User: The target is small ribosomal subunit protein uS15: MSLDTTEKQQLINANQTHGTDTGSVEVQVAMLSERITKLSSHLQENKHDFSSRQGLLKMIGRRKRLLSYVRGKSEQRYNGLITKLGIRG

The starting antibody Fv, numbered sequentially along each chain: VH: EVQLVQSGAELKKPGESLKISCKASGYISIYSYFVWVRQMPGEGLEWMGSIYLRNLKTRYSLSFEGRVTFSVDKSTTTAYLQWSSLKVSDSAIYYCARQNLMSIGLNADIPWGQGTLVTVSS VL: DIVMTQSPSSLSASVGDRVTITCRASQSLLLGVNWYQQKPGKAPKVLIYAASNLQSGIPSRFSGSGSGSHFTLTISSLQPEDFATYYCQEGPLLVNTTFGQGTKVEIK

This is the structural model for those sequences.
């Protein structure tokens, strides 16, 4: 499940720390989180879509690694990010 | 933390309608499912269905499709379970739960309500 | 629908015993099962998610393992508060899912 251009821009704008911060870890986590929720919802309806299940596993792993990276840099940055995204820490 | 508080026990007669509630406290991500689970006396847990807060799309177990209706009031973050015509066989405890999809792969984040006892007898 | 079959249906054990409960799925599960504890008159509580991940706040004597269609919940040293009914559930989504029939753990 991919994001459209409008969704991508909204997530970039909401998660930027500065106006040129389009590739930041926070933006990547936000984009992955949206994709994970969309794919999880899709798979609720389509349990036999095995390629999408593999994609979900890859995105879950990537998000976990990015969150670990952020936490290693700053606990405050990590807590801010998970609160903003509605992730229970 | 998120807490789910369900409406109180109900004593009803066959053929009557009923609407029970599940109110969430605290922040609820729009990427949340509200889920209903039935537990018949002395029996296990039975998944009834779900409603997705983001788009209000419902999914019902085959056993419950056509028997119940789910809804959500977004302004109060309250989920509802509704029967148009109760049967004696609907006597059970009904639990609500909420699953936050944003937390998938990180933690469970599945609070449960305390349950609502529904008794249907002639 | 996936059928989740727990074994045993019930067991009697003493404090300090090692307890193992199994759950078999009728189809292979990519993301595993969740395990719940339920005490009489109380709502279920998640112990383990996605086969082997211990939920925050749950004692380390609880562990889960397994993959595919065969999963286990282990209590390494049973405590008085562990006498309850345990359920597996096709996880990690609590949506379009199935519970096992439950395993009652009673004091011997």

Advisor: Every structure and every effect on binding here comes from computational prediction, not measurement.

User: VH N100, in CDR-H3, hydrogen-bonds to the backbone of target G86. Does N100T strengthen binding?

Advisor: No, predicted binding gets weaker. Threonine rests against G86 without the hydrogen bond, the pose shifts, and VH Y31 leaves target E34 and T37. The shorter side chain probably cannot reproduce asparagine's bonding geometry.

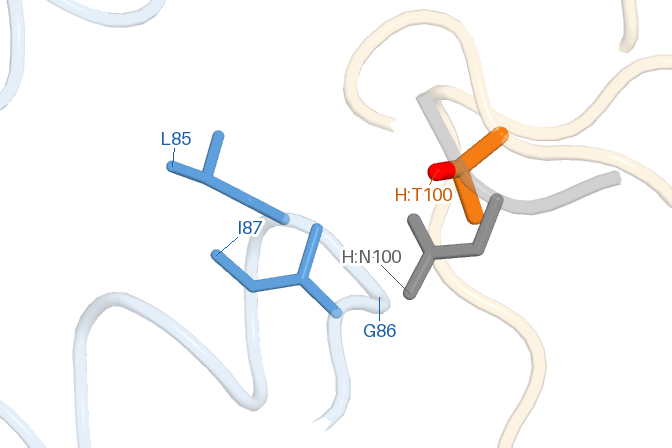
VH N100T near target L85, G86 and I87, with the old side chain gray, the new one orange and target residues blue. These views use one predicted model apiece and draw its polar contacts as dashes; the text goes by what most predictions agree on, which may be fewer bonds.

User: Tighter or looser if that same asparagine is replaced through VH N100Y?

Advisor: Much looser, in the prediction. Tyrosine lies against target G86 and bonds to the L85 backbone instead, while VH M102 loses target T37 and L85. The ring may crowd the loop, so N100 stays.

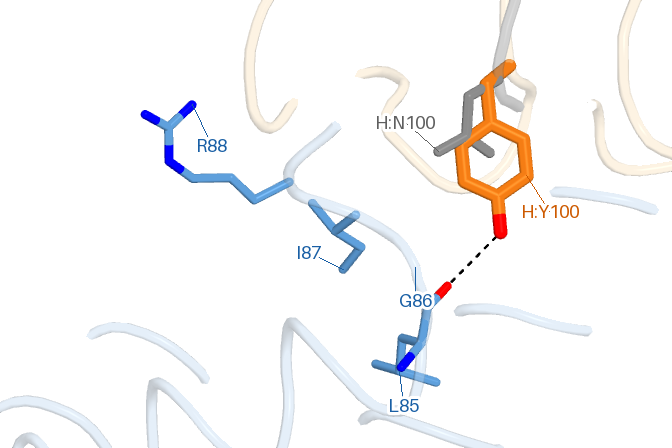
VH N100Y near target L85, G86, I87 and R88.

User: VH I104 packs against target I36, with a backbone hydrogen bond to R63, and VH D109 touches target R88. Does I104L with D109M weaken binding?

Advisor: Yes, it is predicted to. Leucine keeps those contacts and adds target I60, but methionine finds no lasting partner, and the salt bridge from VH R59 to target E45 disappears. Removing an acid near R88 may hurt, though neither substitution is tested alone.

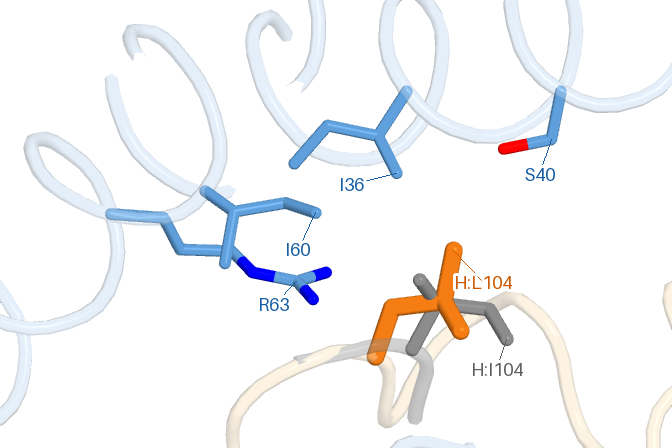
VH I104L near target I36, S40, I60 and R63.

User: VH A108 has no stable target contact, and VL L31, in CDR-L1, touches target L56 and L57. Does VH A108F with VL L31F strengthen the hold?

Advisor: Yes, the modelled hold is stronger, and this mutant becomes the parent. VL F31 keeps both leucines and also reaches target L43 and R53, while VL L30 gains target K47 and F50. The ring plausibly covers this largely hydrophobic patch better. VH F108 makes no stable target contact, but could contribute indirectly.

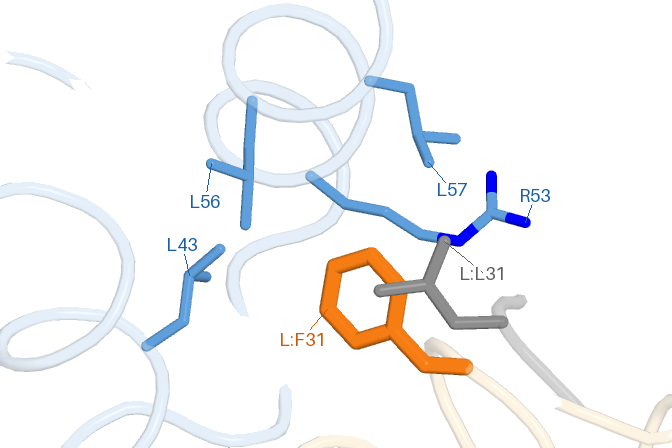
VL L31F near target L43, R53, L56 and L57.

User: VH S29 shares a backbone hydrogen bond with target G89, and VL E90 forms a salt bridge with target K47. Tighter or looser after VH S29D with VL E90V?

Advisor: Far looser by prediction, with no reliable pose to inspect. Valine cannot pair with K47, and aspartate may be unwelcome near the target's C-terminal end. Either could be responsible.

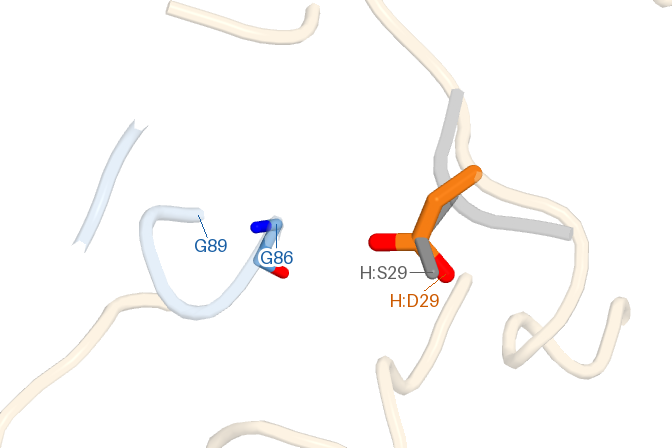
VH S29D with target G86 and G89.

User: Back to VH I104, against target I36 and R63. Does I104K weaken binding?

Advisor: Yes, the predicted loss is large, and the complex cannot be placed with confidence. Lysine would bring a positive charge into a partly hydrophobic site beside R63, a likely mismatch.

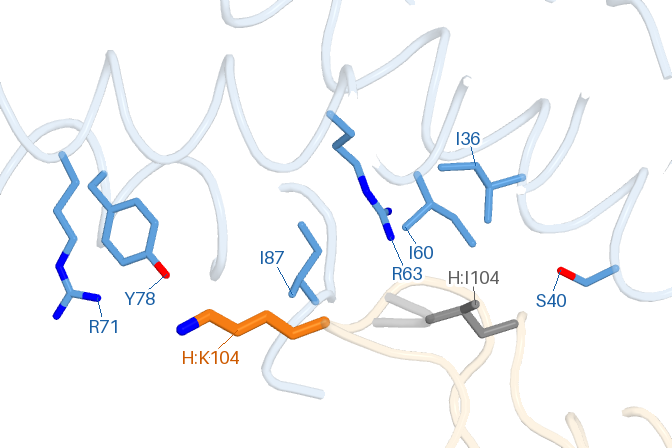
VH I104K laid onto the parent's pose, with target I36, S40, I60 and R63 among the residues drawn.

User: VH Y52 has no consistent target contact, and VH G105 only grazes target I60 and K64. Does Y52N with G105I strengthen binding?

Advisor: No, computed binding gets much weaker. Isoleucine packs against I60 and asparagine stays unengaged, while VH M102 loses target T37 and VL L30 loses target K47. The loop may need glycine's flexibility, or Y52 may support the binder's own structure.

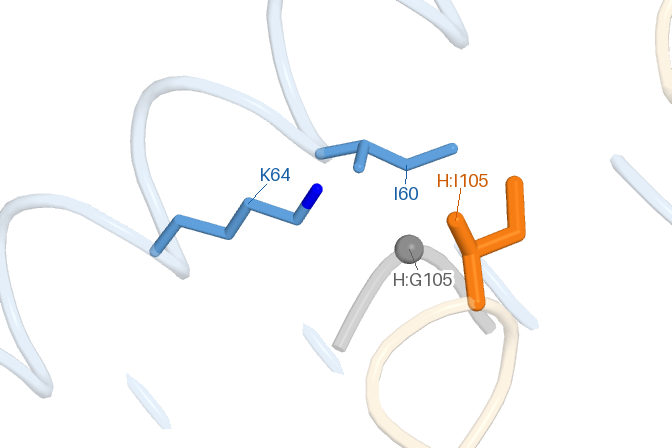
VH G105I near target I60 and K64.

User: VL L30 lies against target K47, F50 and R53, and its backbone bonds to R53. Tighter or looser after L30R?

Advisor: Looser, as modelled. Arginine trades those contacts for a hydrogen bond to target Q54, and VL F31 loses target L43. A positive side chain probably suits this basic surface less well than leucine.

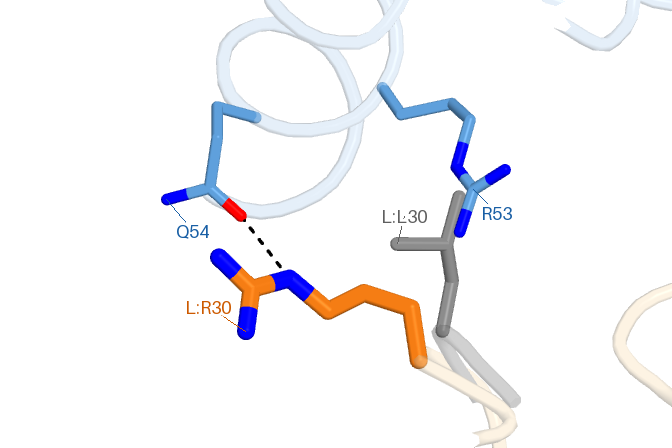
VL L30R near target R53 and Q54, with the old binder laid onto the new pose.

User: Does VH I104Q, again replacing the isoleucine beside target I36 and R63, weaken binding?

Advisor: No, predicted binding looks about the same, and the parent keeps isoleucine. Glutamine retains the backbone bond to R63 and swaps I36 packing for a hydrogen bond to target S40. That exchange may explain why a neutral polar residue is tolerated where lysine is not.

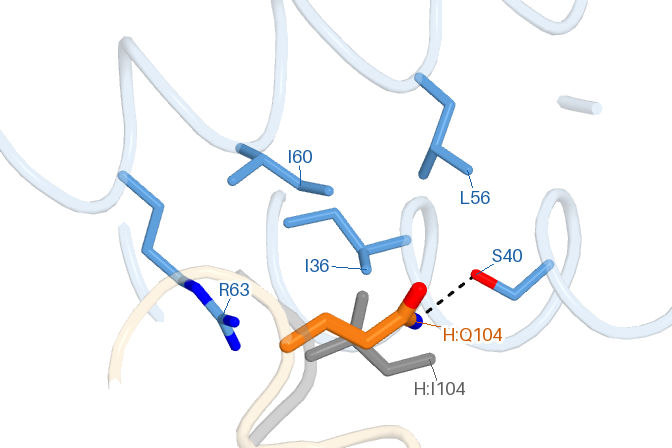
VH I104Q near target I36, S40, L56, I60 and R63.

User: VH S29 bonds to target G89, and VL L30 covers target K47, F50 and R53. Does VH S29D with VL L30H strengthen binding?

Advisor: No, it is expected to be far weaker. Aspartate loses the G89 bond and only brushes target G86. Histidine packs against and hydrogen-bonds to R53 but gives up K47 and F50. Both losses could matter.

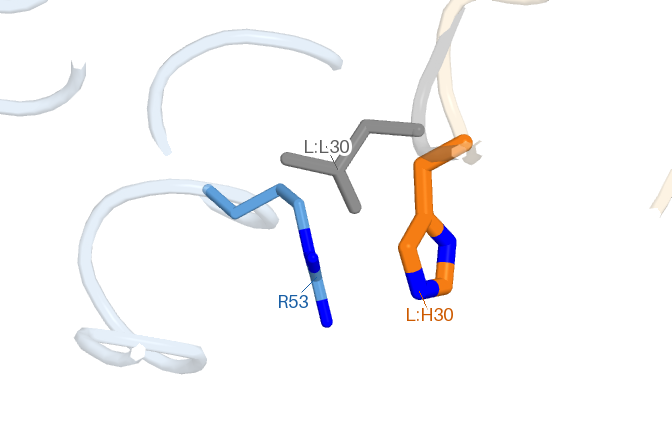
VL L30H beside target R53, with the old binder laid onto the new pose.

User: VH Y27 rests on target G86 and G89, and VH S103 on target I87. Tighter or looser after Y27H with S103Q?

Advisor: Tighter, the prediction says, so both substitutions enter the parent. Histidine only skims G89, while glutamine keeps the I87 packing and adds a hydrogen bond to its backbone. VH S29 and N100 gain bonds to the backbone of target G86 and G89, respectively. The pair seems to fit the target's tail better, though the credit cannot be divided.

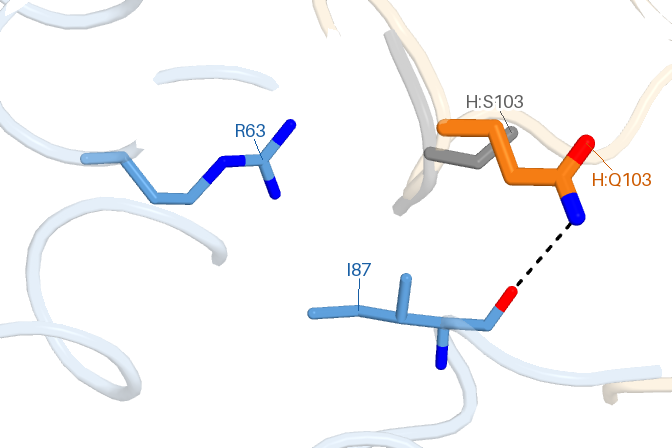
VH S103Q near target R63 and I87.

User: VH L106 packs against target R63, K64, L67 and I87. VL N96 hydrogen-bonds to the backbone of target Q44, and through its own backbone to K47. Does VH L106E with VL N96D weaken binding?

Advisor: Yes, sharply in the prediction, and no dependable pose emerges. Despite the positive charges nearby, the L106 site probably needs nonpolar packing. Aspartate also lacks the amide that lets asparagine donate a hydrogen bond, so either substitution could be at fault.

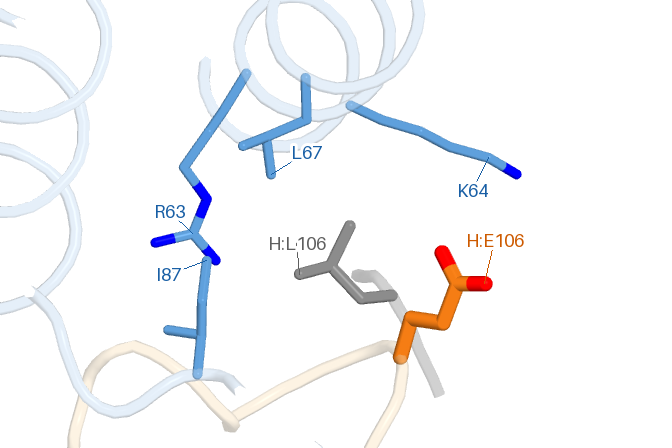
VH L106E with target R63, K64, L67 and I87.

User: In CDR-L3, VL L93 touches target Q44, and VL N96 bonds to Q44 and K47. Does L93I with N96M strengthen the hold?

Advisor: No, the computed hold gets weaker. Isoleucine contacts target I60 instead, and methionine has no persistent partner. Losing the loop's attachments around Q44 is a plausible cause.

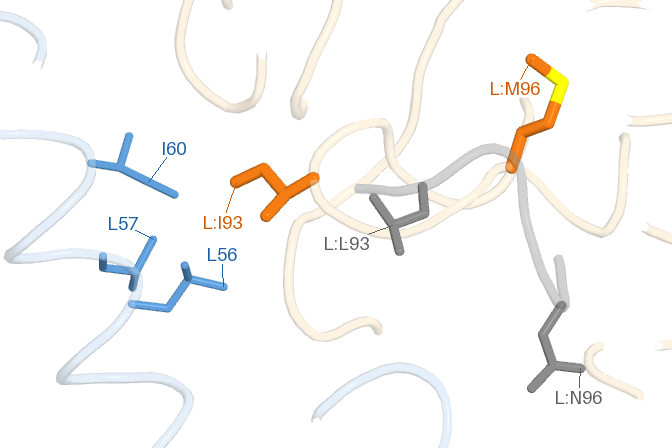
VL L93I and N96M with target L56, L57 and I60, the old binder laid onto the new pose.

User: VL P92 makes only glancing contact with target Q44. Tighter or looser after P92L?

Advisor: Tighter, as predicted, and this mutant is the new parent. The backbone of VL L92 now hydrogen-bonds to Q44. Proline has no backbone NH and restricts loop shape, so the gain may owe more to removing it than to leucine's side chain.

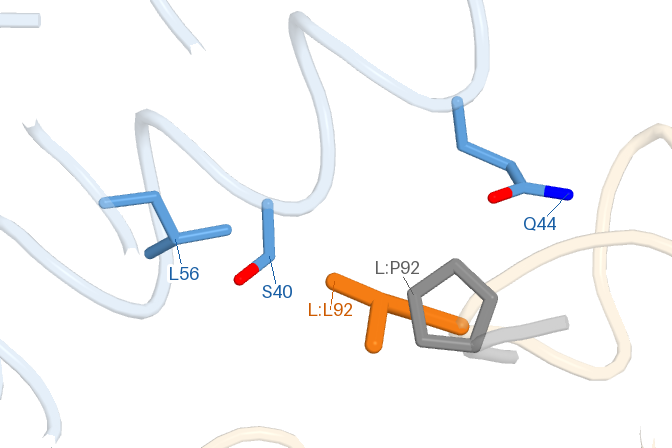
VL P92L near target S40, Q44 and L56.

User: VH S29 now hydrogen-bonds to both target G86 and G89, while VL T97 scarcely reaches target Q44. Does VH S29D with VL T97K weaken binding?

Advisor: Yes, modelled binding drops a long way. Aspartate loses both bonds, and lysine lands near target K47, where like charges probably repel. The salt bridges from VH R54 and R59 to target E34 and E45 also go. Every mutant carrying S29D fares badly, but always alongside another substitution.

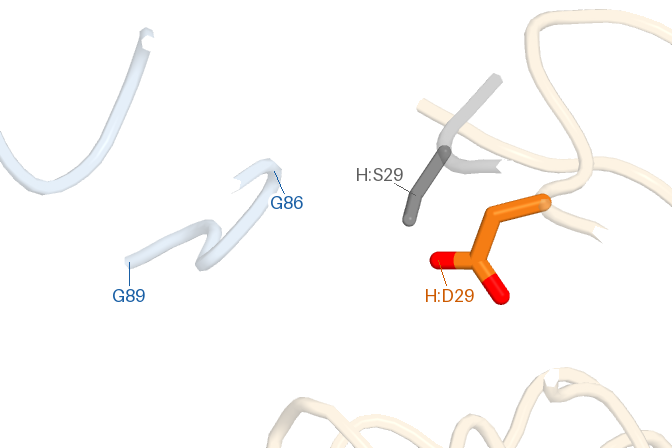
VH S29D with target G86 and G89.

User: VH Y33 lightly touches target S41, as VH G105 does target I60 and K64. Does Y33D with G105E strengthen binding?

Advisor: No, predicted binding is much weaker. Aspartate holds no contact, while glutamate packs against I60 and forms a salt bridge with K64. However, VH L101 and M102 both lose target T37. As with G105I, a side chain here may disturb CDR-H3, although the accompanying substitution clouds both cases.

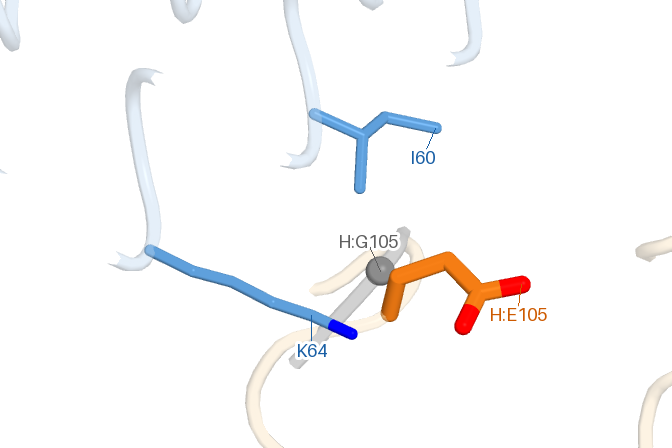
VH G105E near target I60 and K64.

User: Which design is best overall, and what does this target want?

Advisor: The best carries VH Y27H, S103Q and A108F with VL L31F and P92L. It has a confidently modelled interface and is predicted to bind far better than the start: VH: EVQLVQSGAELKKPGESLKISCKASGHISIYSYFVWVRQMPGEGLEWMGSIYLRNLKTRYSLSFEGRVTFSVDKSTTTAYLQWSSLKVSDSAIYYCARQNLMQIGLNFDIPWGQGTLVTVSS VL: DIVMTQSPSSLSASVGDRVTITCRASQSLLFGVNWYQQKPGKAPKVLIYAASNLQSGIPSRFSGSGSGSHFTLTISSLQPEDFATYYCQEGLLLVNTTFGQGTKVEIK

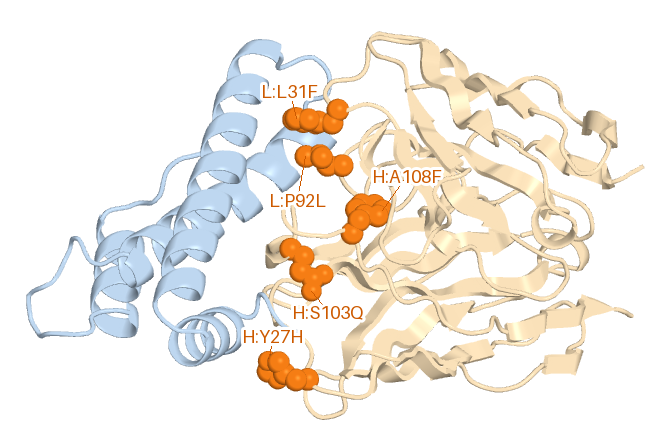
The final complex, with the target pale blue, the binder pale orange and side chains that differ from the start as orange spheres.

The predictions favor nonpolar packing on the target's helices: VH L101 and M102 at T37, VH L106 between R63, K64, L67 and I87, and VL L30 and F31 across L43, F50, R53, L56 and L57. VH position 104, beside target I36, accepts isoleucine or glutamine.

They also favor neutral hydrogen-bonding residues along the target's tail from G86 to G89, namely VH S29, N100 and Q103. Around target Q44, they prefer VL N96 and leucine over proline at VL 92. The best design pairs VH R54, VH R59 and VL E90 with target E34, E45 and K47, respectively.

The predictions argue against lysine at VH 104, arginine at VL 30, and threonine or tyrosine at VH 100. Less certainly, since the evidence comes from paired substitutions, they discourage acids at VH 29 and 106, lysine at VL 97, and replacing VH G105 or VL N96.